A glutamate on a loop, right beside a phenylalanine, marks this site on the target, a SnoaL-like domain-containing protein. Nearby lie a lysine-rich helical stretch and strands bearing both acidic and hydrophobic side chains.

Target sequence: MNLPVIILELLKAQADFDSKAYSECFSDTALVYDENEIHKGPDEIMKWNEKTNKMYQTQLEVLEFATSNTTNILTTKGTGTFEGSPIVLKYHFELKDGKINSLKITA

Starting binder, a nanobody: QVQLVESGGGLVQPGGRLRLSCAASGFTFSRRVMQWYRQSPGTERELVAAINAAGTATDYGDSVKGRFTISRDNAKTTVYLEMNSLKPEDTATYYCSAKSLFTEYWGRGTQVTVSS

This is the structural model for those sequences.
Amino acid sequence: MNLPVIILELLKAQADFDSKAYSECFSDTALVYDENEIHKGPDEIMKWNEKTNKMYQTQLEVLEFATSNTTNILTTKGTGTFEGSPIVLKYHFELKDGKINSLKITA
Amino acid sequence: QVQLVESGGGLVQPGGRLRLSCAASGFTFSRRVMQWYRQSPGTERELVAAINAAGTATDYGDSVKGRFTISRDNAKTTVYLEMNSLKPEDTATYYCSAKSLFTEYWGRGTQVTVSS
Repeated sequence: MNLPVIILELLKAQADFDSKAYSECFSDTALVYDENEIHKGPDEIMKWNEKTNKMYQTQLEVLEFATSNTTNILTTKGTGTFEGSPIVLKYHFELKDGKINSLKITA
Repeated sequence: QVQLVESGGGLVQPGGRLRLSCAASGFTFSRRVMQWYRQSPGTERELVAAINAAGTATDYGDSVKGRFTISRDNAKTTVYLEMNSLKPEDTATYYCSAKSLFTEYWGRGTQVTVSS
């Protein structure tokens, strides 16, 4: 399974609960769509990741990676303190210039 | 049947204290993040405080940090908000919320009014 370097960096940052490193994987104009919220740019993404790390302590196990010309879908097993753990989470990435430009997380 | 029932709101003078409670039933309370939100008329709801399922980590809105404390009692399925040094700008309807990754339950709210 060959993952883009930026996705490997994101996974490492999440495993370490390092929200600064997590946010640095994103472009300056990146959007994160999570649940009913949109987080715009690295500062908002960092704050969102800090809160969710405190609340849920989510660890990800990579299950599958599928790529196309316009989208990259990472399928994970998410384990954390949330109700319904473990859960399958799909990370829908759009990459631009070696950075994440868009991320949508779905169950 | 999911229920979140807030209580403890009321009228208080600036500098005063209140303790809000939210009694929960109809779901597995001990496995959900509990949150307090507030809303004044004509504004969006804003996060006041959050506490993880185990009660070991909390997060606070910038405007209340150092003045408000969230806590939970999983045996009583109740979340609390201790509100100290209250200011007129804390006047709002306070809502209890029970959250997991993709689901969220809301209470009906309790009014807090801070006025001289």

Numbering runs sequentially along each chain and follows no antibody scheme. All structures and outcomes here are computed, and none has been measured.

That glutamate is the target's Glu83. At the start, the binder's Arg31 lies against it, Arg32 forms a salt bridge with it, and Ser100 hydrogen-bonds to its backbone. The binder's CDR2 covers the target's helical Lys51, Lys54 and Met55, while Leu101 and Phe102 in CDR3 supply hydrophobic contacts. Each variant is made from the best design so far and compared with it.

Per the model, N52I with F102I probably lowers affinity sharply. The binder's Asn52 rests on target Met55, and its Phe102 spreads over target Glu35, Ile87, Leu89, Thr106 and Ala107. The variant cannot be placed reliably, and the loss cannot be assigned to either substitution.

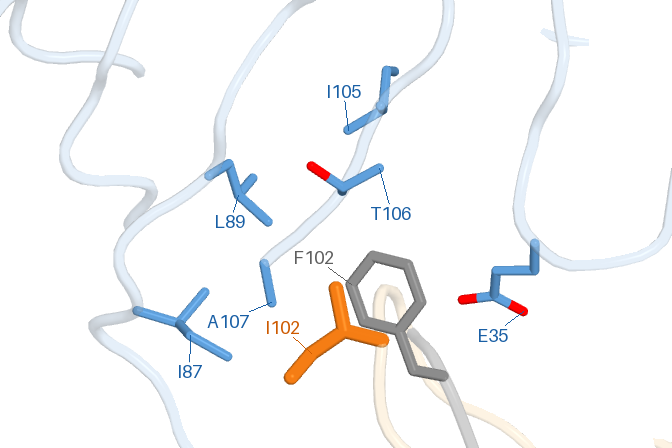
F102I beside target Ile87, Leu89 and Ala107, with the old side chain gray, the new one orange and target residues blue. Dashes in these pictures mark polar contacts in a single prediction; a bond that most other predictions lack is treated as absent in the text.

The predicted outcome for R31I, in CDR1, is a large loss. A branched hydrocarbon replaces the arginine lying against target Glu83. No dependable structure emerges, but removing a positive charge beside an acid is a plausible cost.

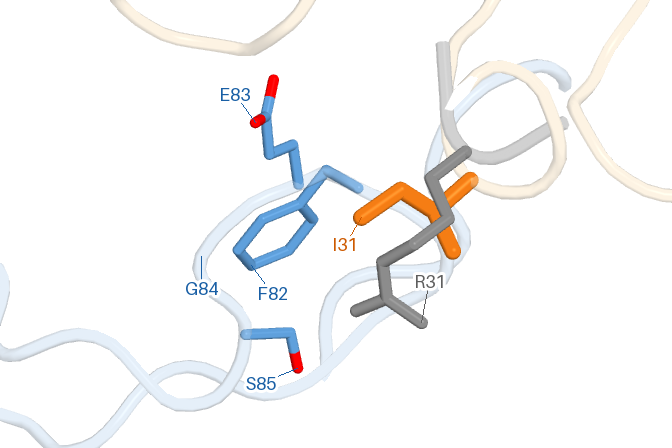
R31I near target Phe82, Glu83 and Gly84.

Under R31V, computed affinity goes down. The binding geometry is again uncertain, though valine, like isoleucine, lacks the reach and charge that arginine offers target Glu83.

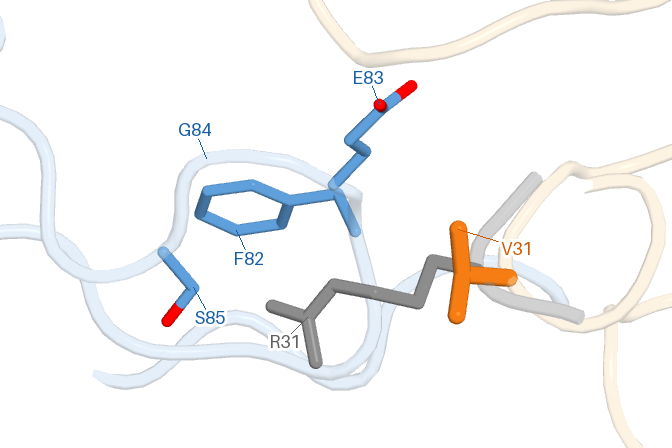
R31V alongside target Phe82, Glu83 and Ser85.

The model rates L47A, in the framework, as strongly favorable. Leucine presses against target Lys51, whereas alanine only grazes it, and the backbone of binder Thr58 gains a hydrogen bond to target Lys54. Trimming the side chain may let CDR2 settle better against the helix. L47A is carried forward.

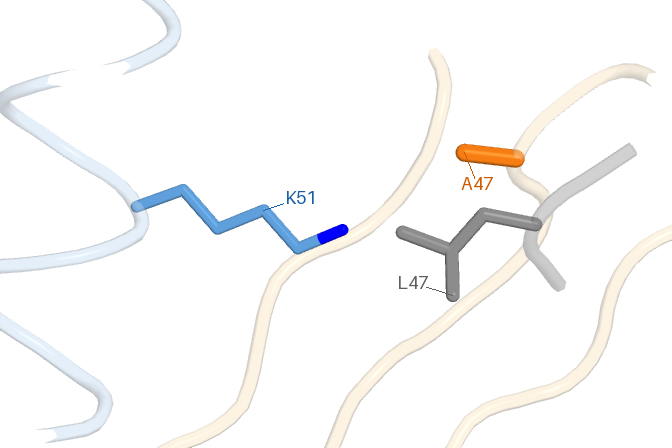
L47A next to target Lys51.

R31L with S100T seems to hurt predicted binding badly. The binder's Leu31 only skims target Glu83, where arginine made firm contact, and its Thr100 lacks serine's hydrogen bond to that residue's backbone. Two holds on one loop loosen together, so their shares of the loss are unknown.

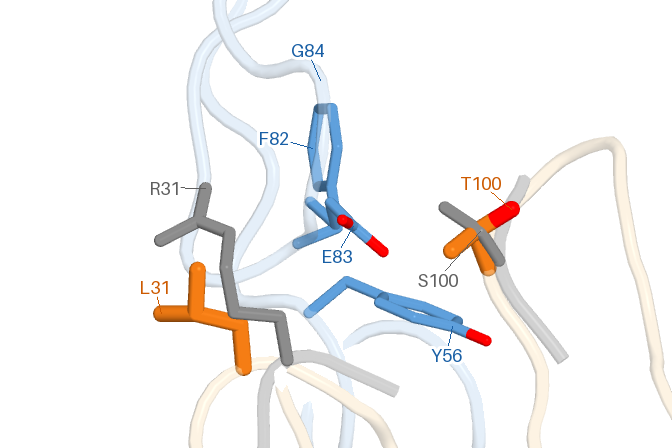
R31L and S100T with target Tyr56, Phe82 and Glu83.

Given K99W, in CDR3, the model expects greatly diminished binding. In the best design so far, the lysine merely brushes target Tyr56, and the variant has no reliable placement. The contacts leave this loss unexplained.

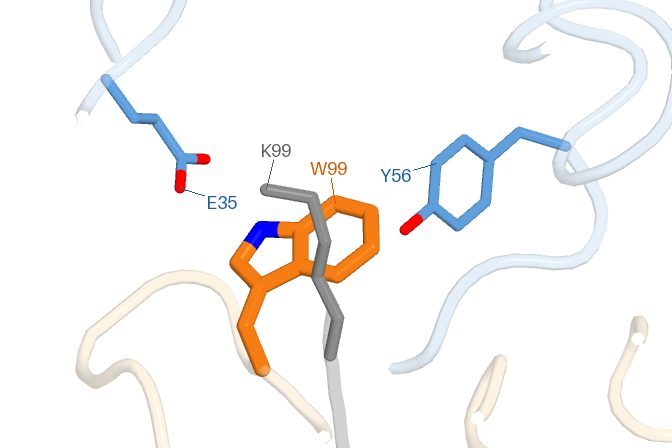
K99W, overlaid on the earlier design's pose, near target Glu35 and Tyr56.

According to the model, R31H probably lowers affinity. Histidine lies against target Glu83 just as arginine does, so contact alone appears insufficient. Being shorter and mostly neutral, it may complement the carboxylate less well.

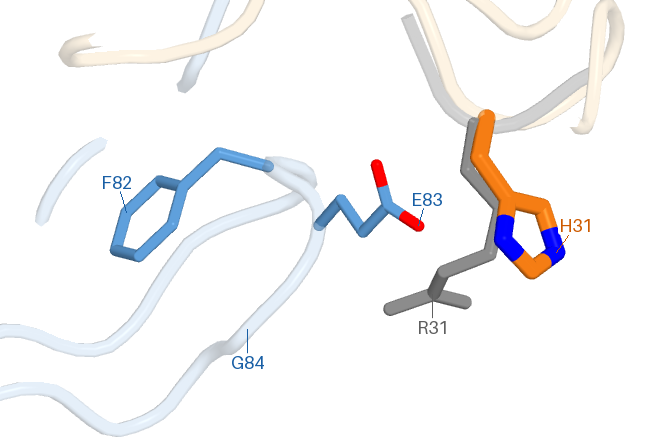
R31H beside target Phe82, Glu83 and Gly84.

For S100R, the computed result is a heavy loss. Serine's hydrogen bond to the backbone of target Glu83 gives way to glancing contacts with target Glu35, Tyr56, Glu83 and Gly84. Arginine is probably too long to make the same bond, and it forms no salt bridge in return.

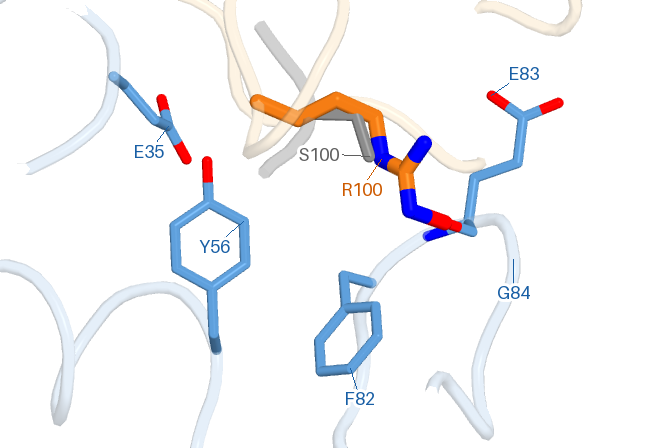
S100R among target Glu35, Tyr56, Glu83 and Gly84.

Under R31K with R32W, predicted affinity goes up. The binder's Lys31 keeps a positive charge against target Glu83, while Trp32 exchanges arginine's salt bridge for a hydrogen bond and packing with the same glutamate. An indole suits this role by offering both an NH donor and a broad face. Elsewhere, binder Phe102 loses contact with target Ile87. Neither substitution is tested alone, and both are carried forward.

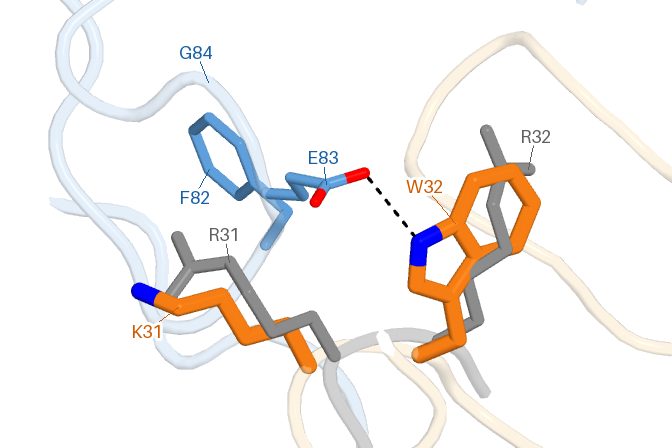
R31K and R32W with target Phe82, Glu83 and Gly84.

F102Y has essentially no effect on modelled binding. Phenylalanine covers target Leu89, Ile105, Thr106 and Ala107. Tyrosine keeps the first and last of these, meets target Glu35 and hydrogen-bonds to target Asp34. The binder's Lys99 gains a salt bridge to target Glu35 and its Leu101 reaches target Ile87, but its Gln35 loses a hydrogen bond to target Lys51. These changes may cancel, and phenylalanine stays.

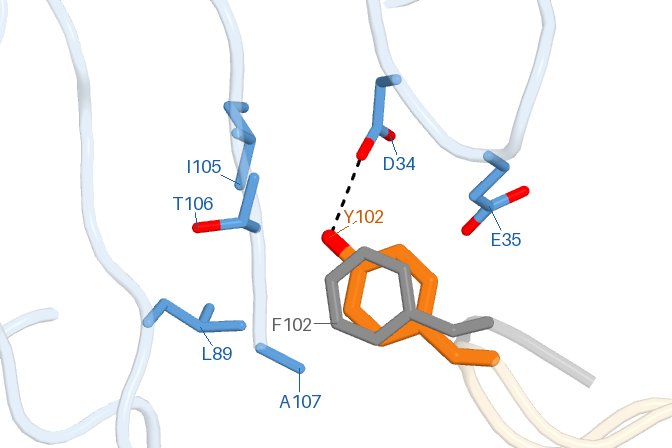
F102Y near target Asp34, Glu35, Leu89 and Ala107.

N52R appears to damage predicted binding severely. Asparagine sits against target Met55, and the arginine variant yields no trustworthy complex. A long cation may be hard to accommodate against a helix already rich in lysines.

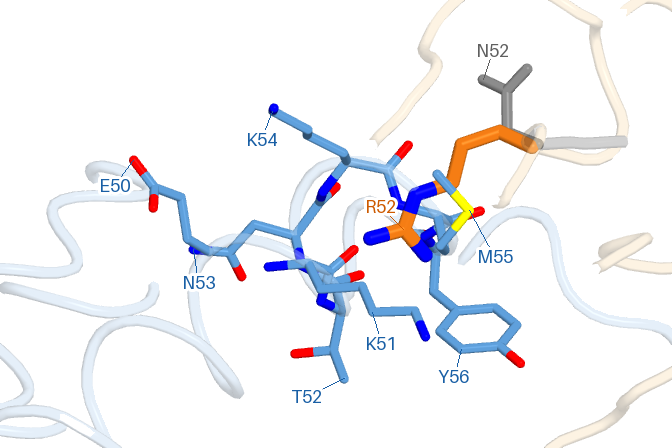
N52R, overlaid on the earlier design's pose, near target Lys51, Lys54 and Met55.

Given L101F, the model expects roughly unaltered binding. Like leucine, phenylalanine nestles against target Tyr56 and Phe82, and it adds contact with target Leu89 and a backbone hydrogen bond to Tyr56. Binder Lys99 also pairs with target Glu35, and binder Phe102 regains target Ile87. The extra contacts bring no clear advantage, so leucine is retained.

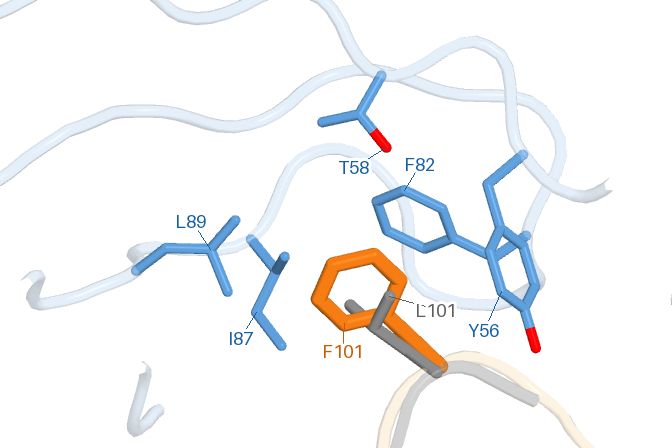
L101F among target Tyr56, Phe82, Ile87 and Leu89.

Per the model, S100N probably boosts affinity. In the best design so far, serine has only faint contact with target Tyr56, Phe82 and Glu83. Asparagine restores the hydrogen bond to the Glu83 backbone and lies against that residue, while binder Leu101 picks up target Ile87. The slightly longer polar side chain seems to span a gap that serine no longer bridges. S100N is carried forward.

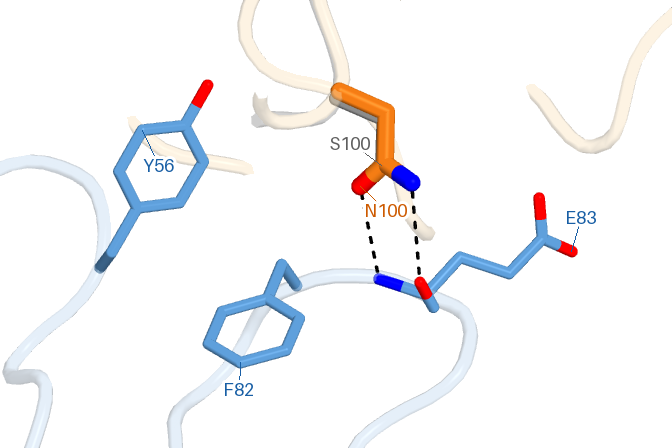
S100N beside target Tyr56, Phe82 and Glu83.

The predicted outcome for N52L is a large loss. Leucine keeps asparagine's contact with target Met55 and adds target Lys54, but its neighbors suffer. The binder's Val33 leaves target Tyr56, its Ala50 leaves target Met55, and its Gln35 loses the hydrogen bond to target Lys51. Leucine may disturb how this whole face seats on the helix.

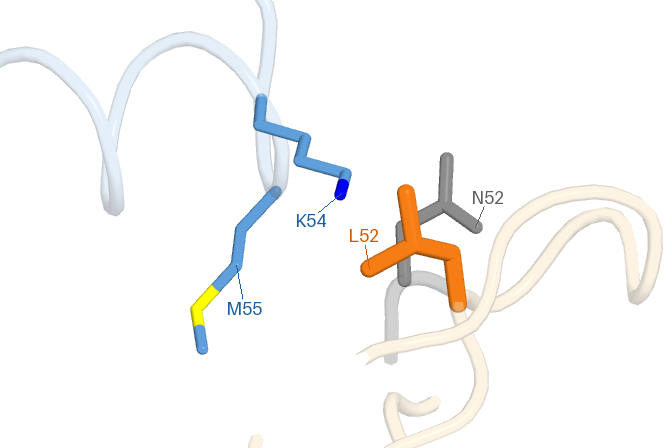
N52L next to target Lys54 and Met55.

Under N100F, computed affinity falls steeply. The ring lies against target Glu83 and Gly84 but cannot reproduce asparagine's hydrogen bond. Hydrogen bonds from the binder's Thr28, Thr58 and Leu101 to the target's Glu83, Lys54 and Tyr56, respectively, also vanish. A new salt bridge from binder Lys99 to target Glu35 apparently cannot compensate.

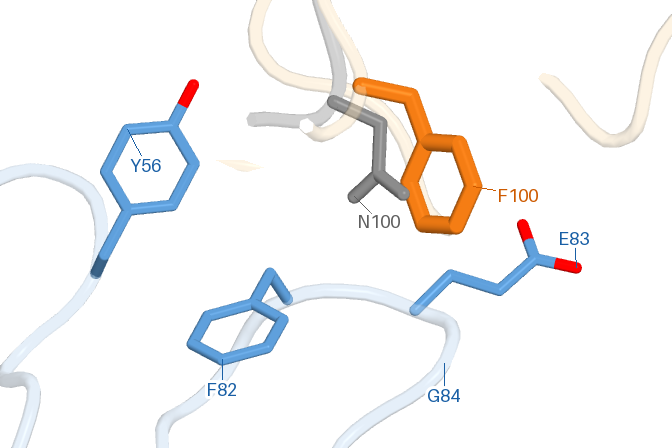
N100F with target Tyr56, Phe82, Glu83 and Gly84.

The model finds L101V with F102R strongly unfavorable. Of leucine's contacts with target Tyr56, Phe82 and Ile87, valine keeps only Phe82, and of phenylalanine's partners, arginine keeps only target Ala107. Binder Thr28 loses its bond to target Glu83, although binder Lys99 pairs with target Glu35. Reduced hydrophobic coverage is a likely cause, with neither substitution isolated.

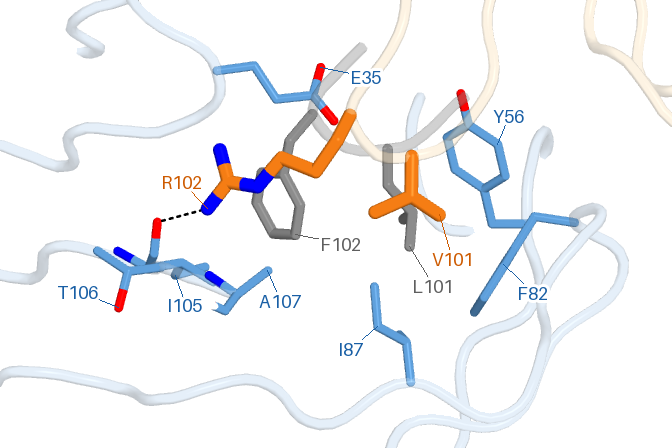
L101V and F102R near target Tyr56, Phe82, Ile87 and Ala107.

N52Q with N100F seems to hurt modelled binding greatly. The pair replaces the asparagines facing target Met55 and Glu83, and no credible arrangement results. Because N100F is already very costly alone, this says little about glutamine.

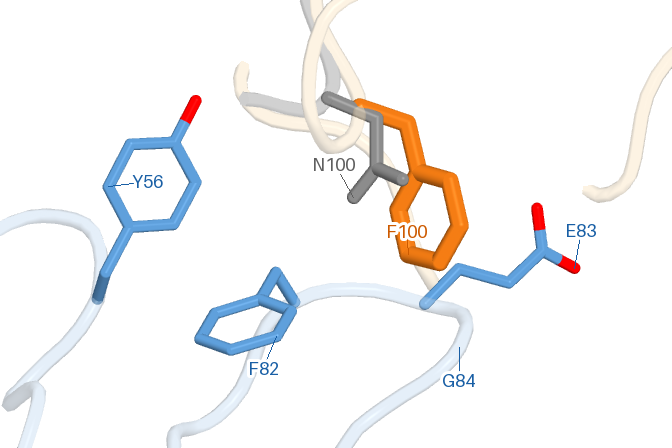
N100F, overlaid on the earlier design's pose, near target Phe82 and Glu83.

Given T28V with F102E, the model expects much weaker binding. The variant's position is uncertain, so only chemistry can suggest why. Valine lacks the hydroxyl of the threonine that hydrogen-bonds to target Glu83, and glutamate puts a charge where phenylalanine covers target Leu89 and Ile105. Either or both could be responsible.

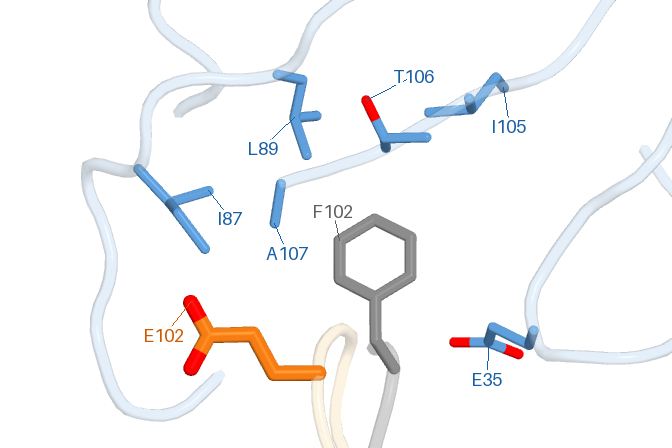
F102E beside target Glu35, Leu89, Ile105 and Ala107.

The best design overall carries R31K, R32W, L47A and S100N, and is predicted to bind far better than the starting nanobody.

Final sequence: QVQLVESGGGLVQPGGRLRLSCAASGFTFSKWVMQWYRQSPGTEREAVAAINAAGTATDYGDSVKGRFTISRDNAKTTVYLEMNSLKPEDTATYYCSAKNLFTEYWGRGTQVTVSS

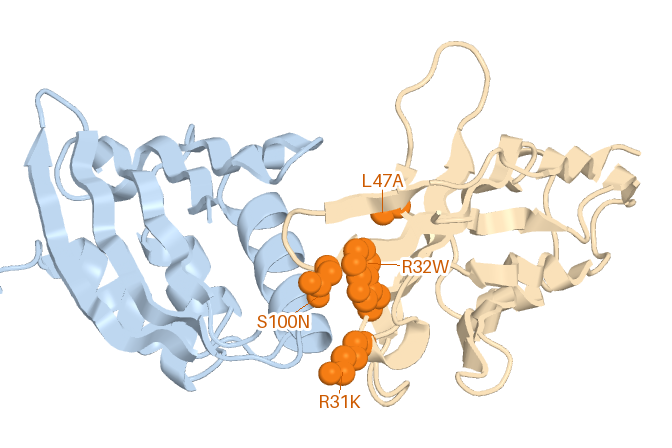
The final complex, with the target pale blue, the binder pale orange and the side chains that differ from the start as orange spheres.

The predictions favor a binder that surrounds target Glu83 with hydrogen bond donors, here Thr28, Trp32 and Asn100. Binder position 31 does best with a long, basic side chain, and position 100 with a compact polar one that reaches the loop's backbone. Over the target's Tyr56, Phe82, Ile87, Leu89 and Ile105, they favor substantial hydrophobic groups in CDR3: leucine or phenylalanine at 101, and phenylalanine or tyrosine at 102.

Along the helix, the preferred binder has a small residue at 47 and keeps Asn52, with Val33 and Ala50, against target Met55. Its Gln35 and Thr58 hydrogen-bond to target Lys51 and Lys54, and its Asp59, Asp62 and Lys99 form salt bridges with target Lys54, Lys47 and Asp34, respectively. The predictions argue against isoleucine, valine or histidine at binder position 31, leucine or arginine at 52, tryptophan at 99 and bulky residues at 100. Less certainly, since the evidence comes from paired substitutions, they also argue against shortening 101 or giving up the aromatic ring at 102.